Scientist: The target is a Streptomyces helix-turn-helix domain-containing protein: MSVHLLFAAADLSPRQVTPLQKLALMKIADSADDQTRISTPTLQRIASWAGVSENQADEIVWELAESGLLAVDRHEDEVSYRVFPDGVPSLRHR

The starting nanobody, numbered sequentially rather than by an antibody scheme, is: EVQLVESGGGLVQAGGSLRLSCVASGIALKYSVMAWYRQPPGNERDWVATIKHREIEYADSVKGRFTVSRDNAKNTLYLQMNSLEPEDTATYYCWDELRQIWGQGTLVTVSS

Structure prediction before any mutation:
């Protein structure tokens, strides 16, 4: 659980995220470990938090990943997220 | 850890077809912006195609001949190459845009 990542997500501007994207990212960040940034909420929990269907939550996860605010990892059949609302030190350019 | 492994390259005659695979581990391919690049012998790496959530873009030189797809269950990206020409000879690489990671490449040789 990371208060810093949660607040970083909450501080994103309207130019960076839509309200539903922000709500979803805040849920993922709320569940994240502060040091590893790893978060494992279910898609159902993300959808419930943002007040959307699971299909809409899946679309939002895509949108967050395309904007670089989220990395979606996979180990066997388990999906996990790494959140970057404050920047991406481990994924830096060059 | 994150790894991209290409396979399916080989020798093929002009006009033939070949399907390349890129197996991903450590990433969820479903939610990734992925691309194919190729490096002809003695030349720079050239963009071939990019697949996003709702769109696929192709370089003009391969449009209509090459098709990108993915199989999320197998966490695998594909490049179907049809109507191959000698100028398609290259090492083909898959690439993850967010993580800026390349695979090791697979060699495709198209003979006349």

All structures and outcomes here are computed, with no experiment behind them. What does S32->A in the binder's CDR1 do?

Colleague: The modelled interface improves, making this the running best. Serine only grazes target W62, alanine has no steady contact, and binder H53 loses its hydrogen bond to W62. The contacts don't explain the gain.

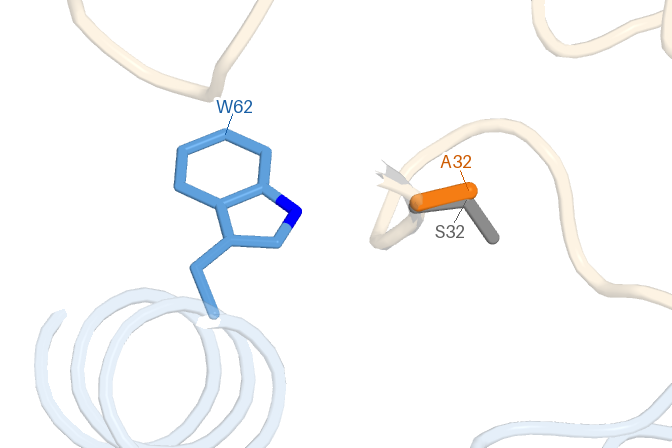
S32->A beside target W62, with the old side chain gray, the new one orange and target residues blue. Dashes in these pictures mark polar contacts in a single prediction; a bond that most other predictions lack is treated as absent in the text.

Scientist: What about K30->E/R54->P?

Colleague: The modelled interface deteriorates sharply, and no reliable pose emerges. Binder K30 and R54 form salt bridges with target D58 and E59, respectively. Removing both positive charges and adding a negative one probably suits this acidic helix poorly.

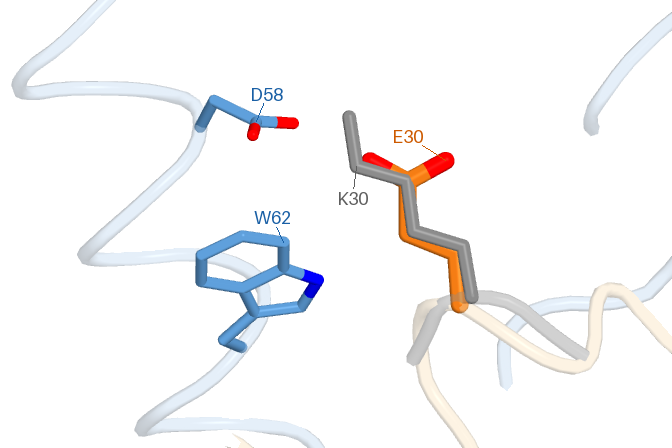
K30->E overlaid on the earlier pose, near target D58 and W62.

Scientist: And K30->W/H53->R/R54->Y?

Colleague: This improves the modelled interface and becomes the running best. Binder H53 hydrogen-bonds to target E59, whereas R53 forms salt bridges with both D58 and E59, still lying against W62. Binder W30 gives up lysine's salt bridge, while Y54 trades arginine's for a hydrogen bond and packing with target E59. Binder K52 also gains a salt bridge to target E66. Arginine's reach and charge may help, though the replacements share the credit.

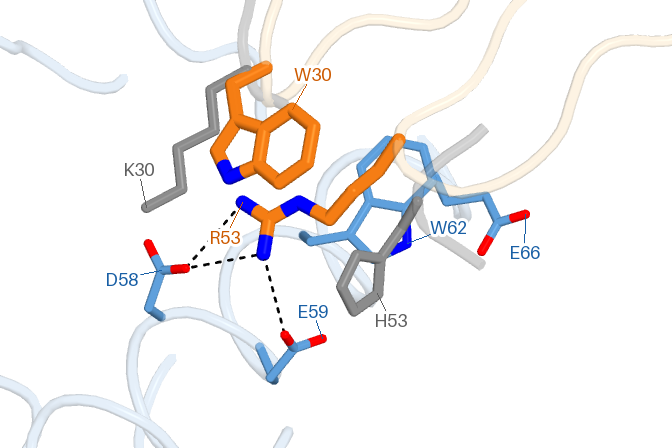
H53->R and K30->W with target D58, E59, W62 and E66.

Scientist: How does A28->F/Y31->F/L98->I fare?

Colleague: The modelled interface deteriorates badly, leaving the pose uncertain. Binder A28 pairs backbones with target V72, binder Y31 hydrogen-bonds to target D58, and binder L98 rests on target A71. Phenylalanine might crowd the backbone pairing at 28, and it lacks tyrosine's hydroxyl at 31.

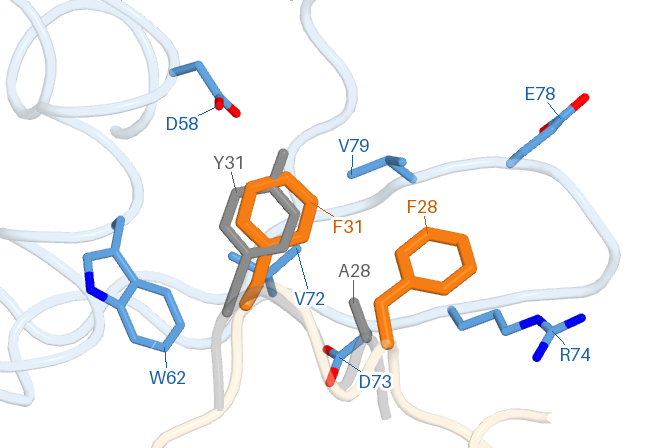
Y31->F and A28->F near target D58, W62, V72 and R74.

Scientist: What happens with R53->P/R99->K/I101->L?

Colleague: There is a large deterioration in the modelled interface, with no dependable pose. Proline cannot keep binder R53's salt bridges. Lysine may not reproduce binder R99's bonds to both target D73 and the V72 backbone. Binder I101 has no steady contact to lose.

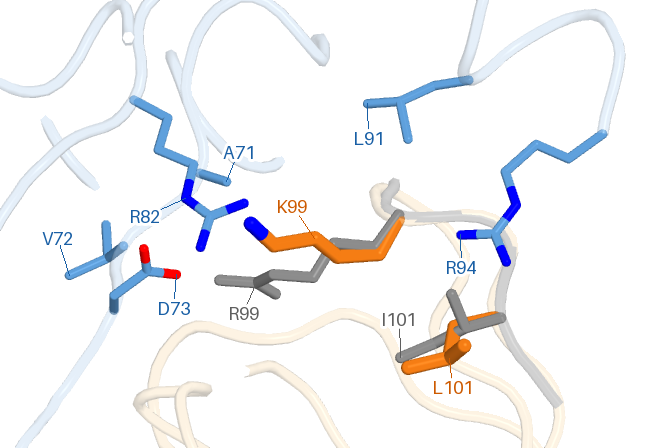
R99->K and I101->L overlaid on the earlier pose, near target V72, D73 and R82.

Scientist: And R53->P/Y54->R?

Colleague: The modelled interface deteriorates greatly, and the binder cannot be placed with confidence. Both original residues engage target E59. Arginine at 54 apparently cannot make up for its loss at 53, or proline may distort the loop.

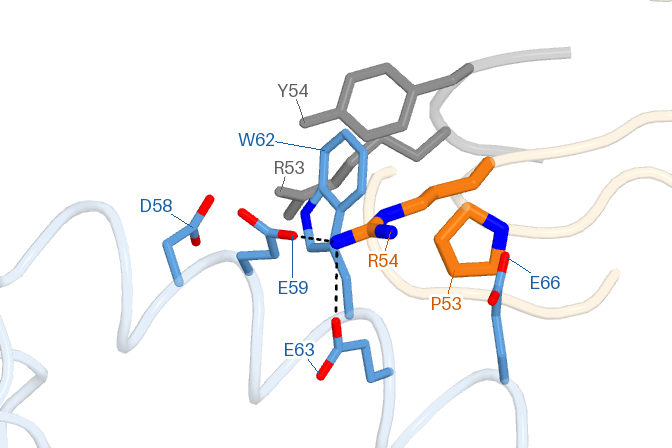
Y54->R and R53->P with target D58, E59 and W62.

Scientist: What does R53->H do alone?

Colleague: It makes the modelled interface deteriorate steeply. Histidine contacts target E59 and W62, but both salt bridges vanish, as does binder A28's backbone bond to target V72. Earlier designs accommodate histidine, so the charge here may matter especially once binder K30 and R54 are gone.

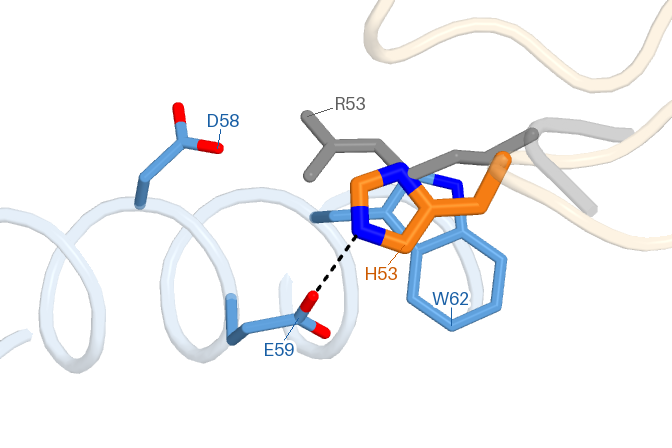
R53->H beside target D58, E59 and W62.

Scientist: How about G26->W/L98->I?

Colleague: The modelled interface improves, and both replacements carry forward. Binder W26 keeps glycine's backbone bond to target R74 and adds a hydrogen bond and packing with target H75. Binder I98 touches target A65 as well as leucine's partner, A71. The large ring and the branched hydrophobic chain plausibly cover more surface, but their contributions can't be separated.

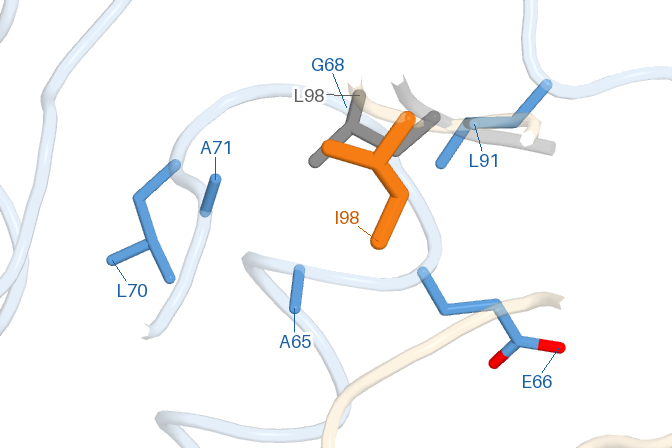
L98->I among target A65, L70, A71 and L91.

Scientist: What comes of Y31->L/E97->I?

Colleague: A severe deterioration of the modelled interface, without a trustworthy pose. Binder Y31 hydrogen-bonds to target D58 and nestles against V61 and V72, whereas binder E97 only skims the target. Leucine cannot supply that bond, making it the likelier cause.

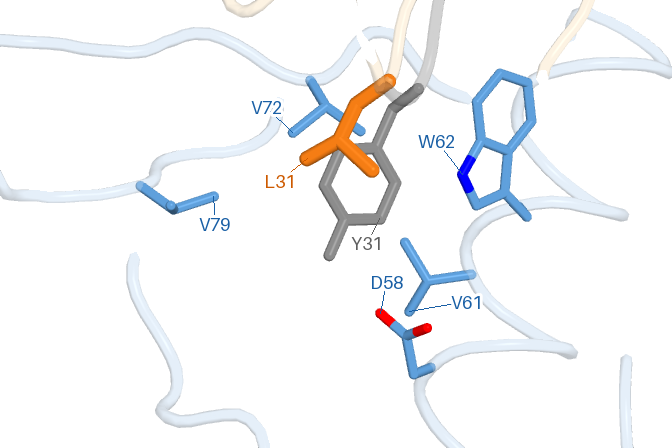
Y31->L with target D58, V61, W62 and V72.

Scientist: And Y31->N/I98->V?

Colleague: Again the modelled interface deteriorates heavily, and the pose is unresolved. Both side chains shrink, so asparagine may fall short of target V61 and V72, and valine may not span target A65 and A71.

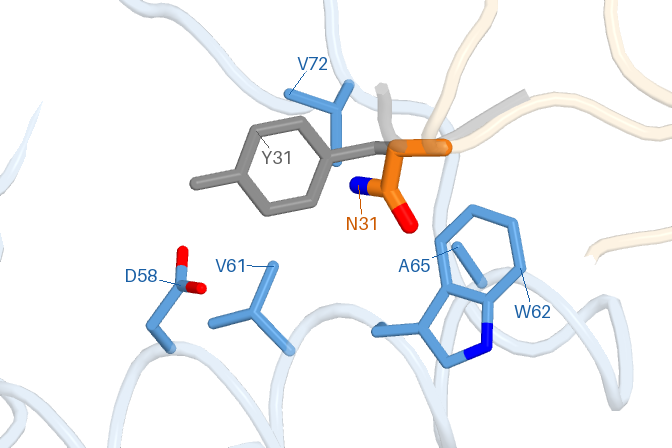
Y31->N near target D58, V61 and V72.

Scientist: What about R53->L/Y58->W/R99->I?

Colleague: This mutant's modelled interface deteriorates drastically, with no convincing pose. Hydrophobic side chains cannot replace the arginines' salt bridges to target D58, E59 and D73, which probably explains it. Binder Y58 has no steady contact beforehand.

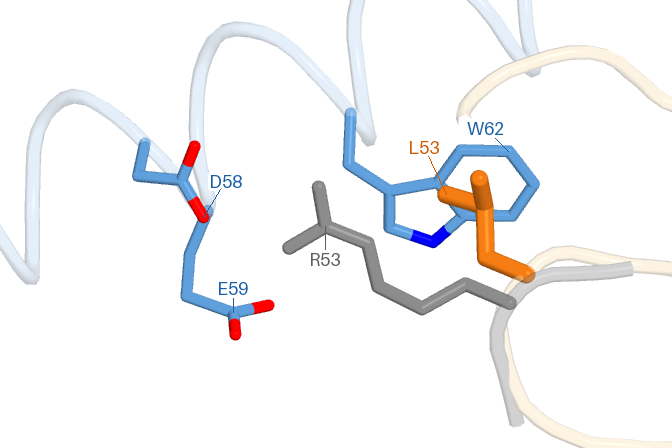
R53->L overlaid on the earlier pose, beside target D58, E59 and W62.

Scientist: What does E97->Q do?

Colleague: The modelled interface is essentially unchanged, so the running best stays. Glutamate's faint contacts with target S90, L91 and H93 disappear, along with binder A73's bond to target R74. The charge at 97 seems dispensable.

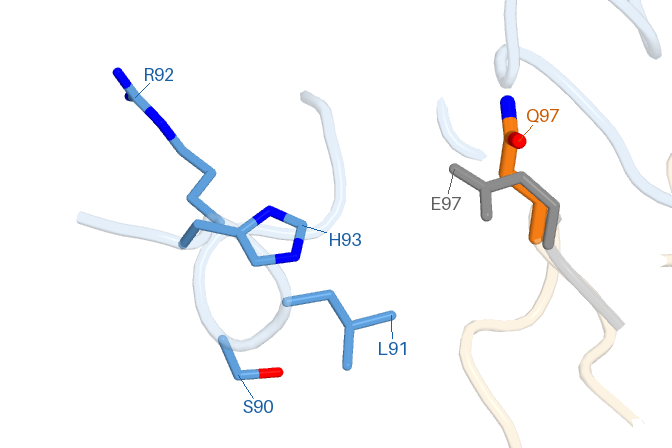
E97->Q near target S90, L91, R92 and H93.

Scientist: And A35->H?

Colleague: The modelled interface holds about level, and the replacement isn't kept. Neither side chain steadily touches the target, which may be why it matters so little.

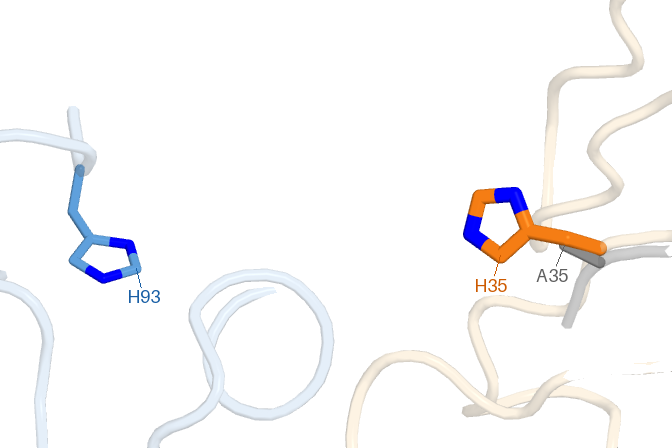
A35->H with target H93.

Scientist: How does Y31->R/K52->H/E57->P turn out?

Colleague: The modelled interface deteriorates sharply, and no pose is dependable. The mutant removes binder Y31's ring and binder K52, which lies on target W62 and pairs with E66. Binder E57 merely brushes target R94, but proline could strain the backbone. Any of these might be responsible.

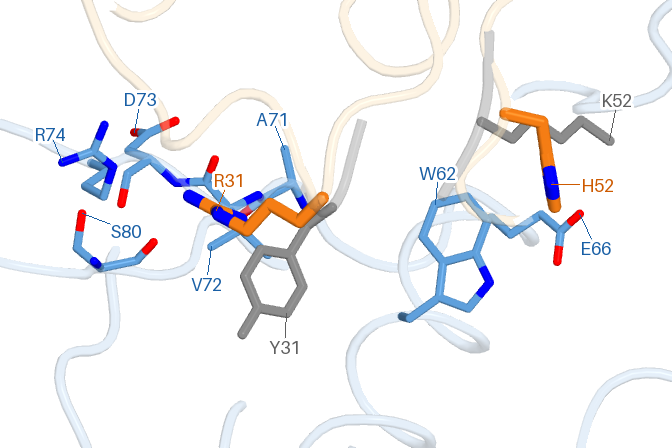
Y31->R and K52->H overlaid on the earlier pose, near target W62, E66 and V72.

Scientist: What about E57->K/R99->Y?

Colleague: The pair makes the modelled interface deteriorate badly, with placement uncertain. Binder R99 rests on target A71, bonds to the V72 backbone and pairs with D73. Tyrosine lacks the charge for that pairing, though the charge reversal at 57 could also contribute.

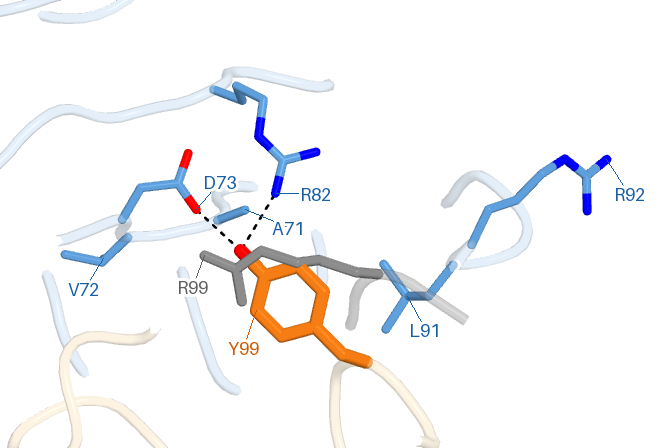
R99->Y beside target A71, V72, D73 and R82.

Scientist: And Y54->A alone?

Colleague: The modelled interface deteriorates greatly. Alanine loses tyrosine's hydrogen bond and packing with target E59, the pose shifts, and binder I98 and R99 both come away from target A71. The tyrosine may therefore help orient the whole binder.

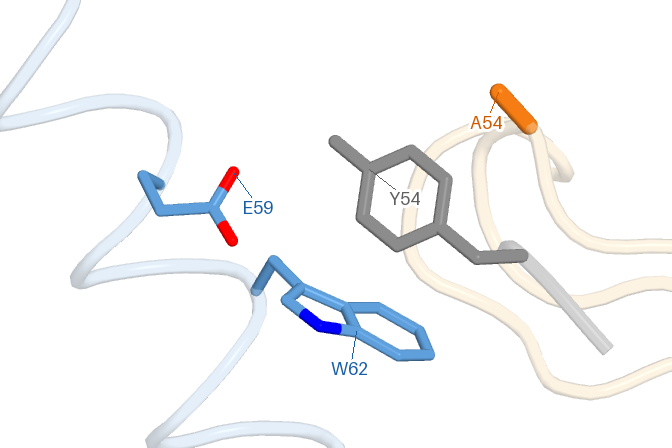
Y54->A near target E59 and W62.

Scientist: What does E57->K do by itself?

Colleague: A large deterioration of the modelled interface follows. The glancing contact with target R94 goes, binder Y54 loses target E59, and binder I98 loses target A65. Repulsion from R94 is possible, but so faint a contact hardly explains the effect. It also means the earlier paired result can't be pinned on R99->Y.

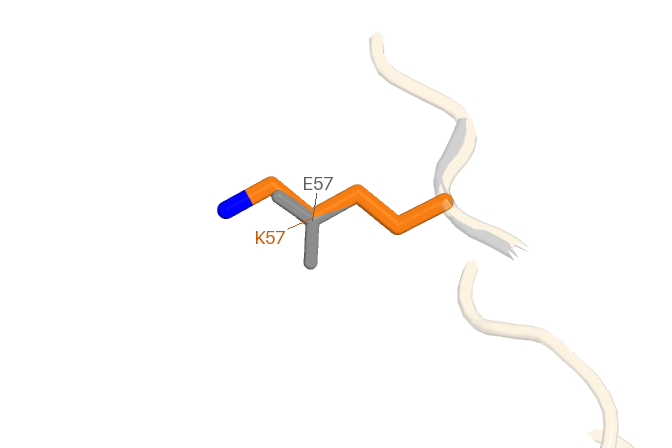
E57->K, with the old binder overlaid on the new pose and no target residue close enough to draw.

Scientist: Which design is best overall?

Colleague: The one carrying G26->W/K30->W/S32->A/H53->R/R54->Y/L98->I, whose modelled interface is confident and greatly improved over the start: EVQLVESGGGLVQAGGSLRLSCVASWIALWYAVMAWYRQPPGNERDWVATIKRYEIEYADSVKGRFTVSRDNAKNTLYLQMNSLEPEDTATYYCWDEIRQIWGQGTLVTVSS

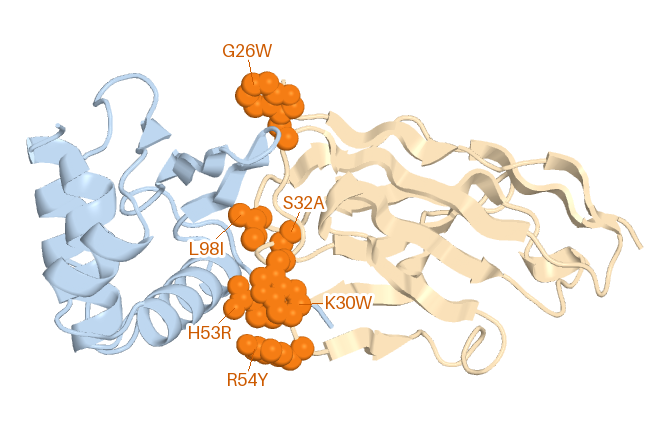
The final complex, with the target pale blue, the binder pale orange and side chains differing from the start as orange spheres.

Scientist: So what does this target want from a binder?

Colleague: Along the target's acidic helix, the predictions favor long, positive side chains at binder 52 and 53, lying against target W62 while pairing with D58, E59 and E66. They also favor tyrosines that both pack and hydrogen-bond at binder 31 and 54, although the evidence for 31 comes only from combined replacements.

Along the target's strand, they favor backbone pairing through binder 26 and 28, with an aromatic ring at 26 and a small side chain at 28. Hydrophobic binder I98 covers target A65 and A71, and binder R99 meets target D73. Alanine is preferred to serine at binder 32, for unclear reasons.

The clearest things to avoid in this binder are histidine at 53, alanine at 54 and lysine at 57. Less directly, the predictions also argue against prolines in CDR2 and negative charge facing the acidic helix.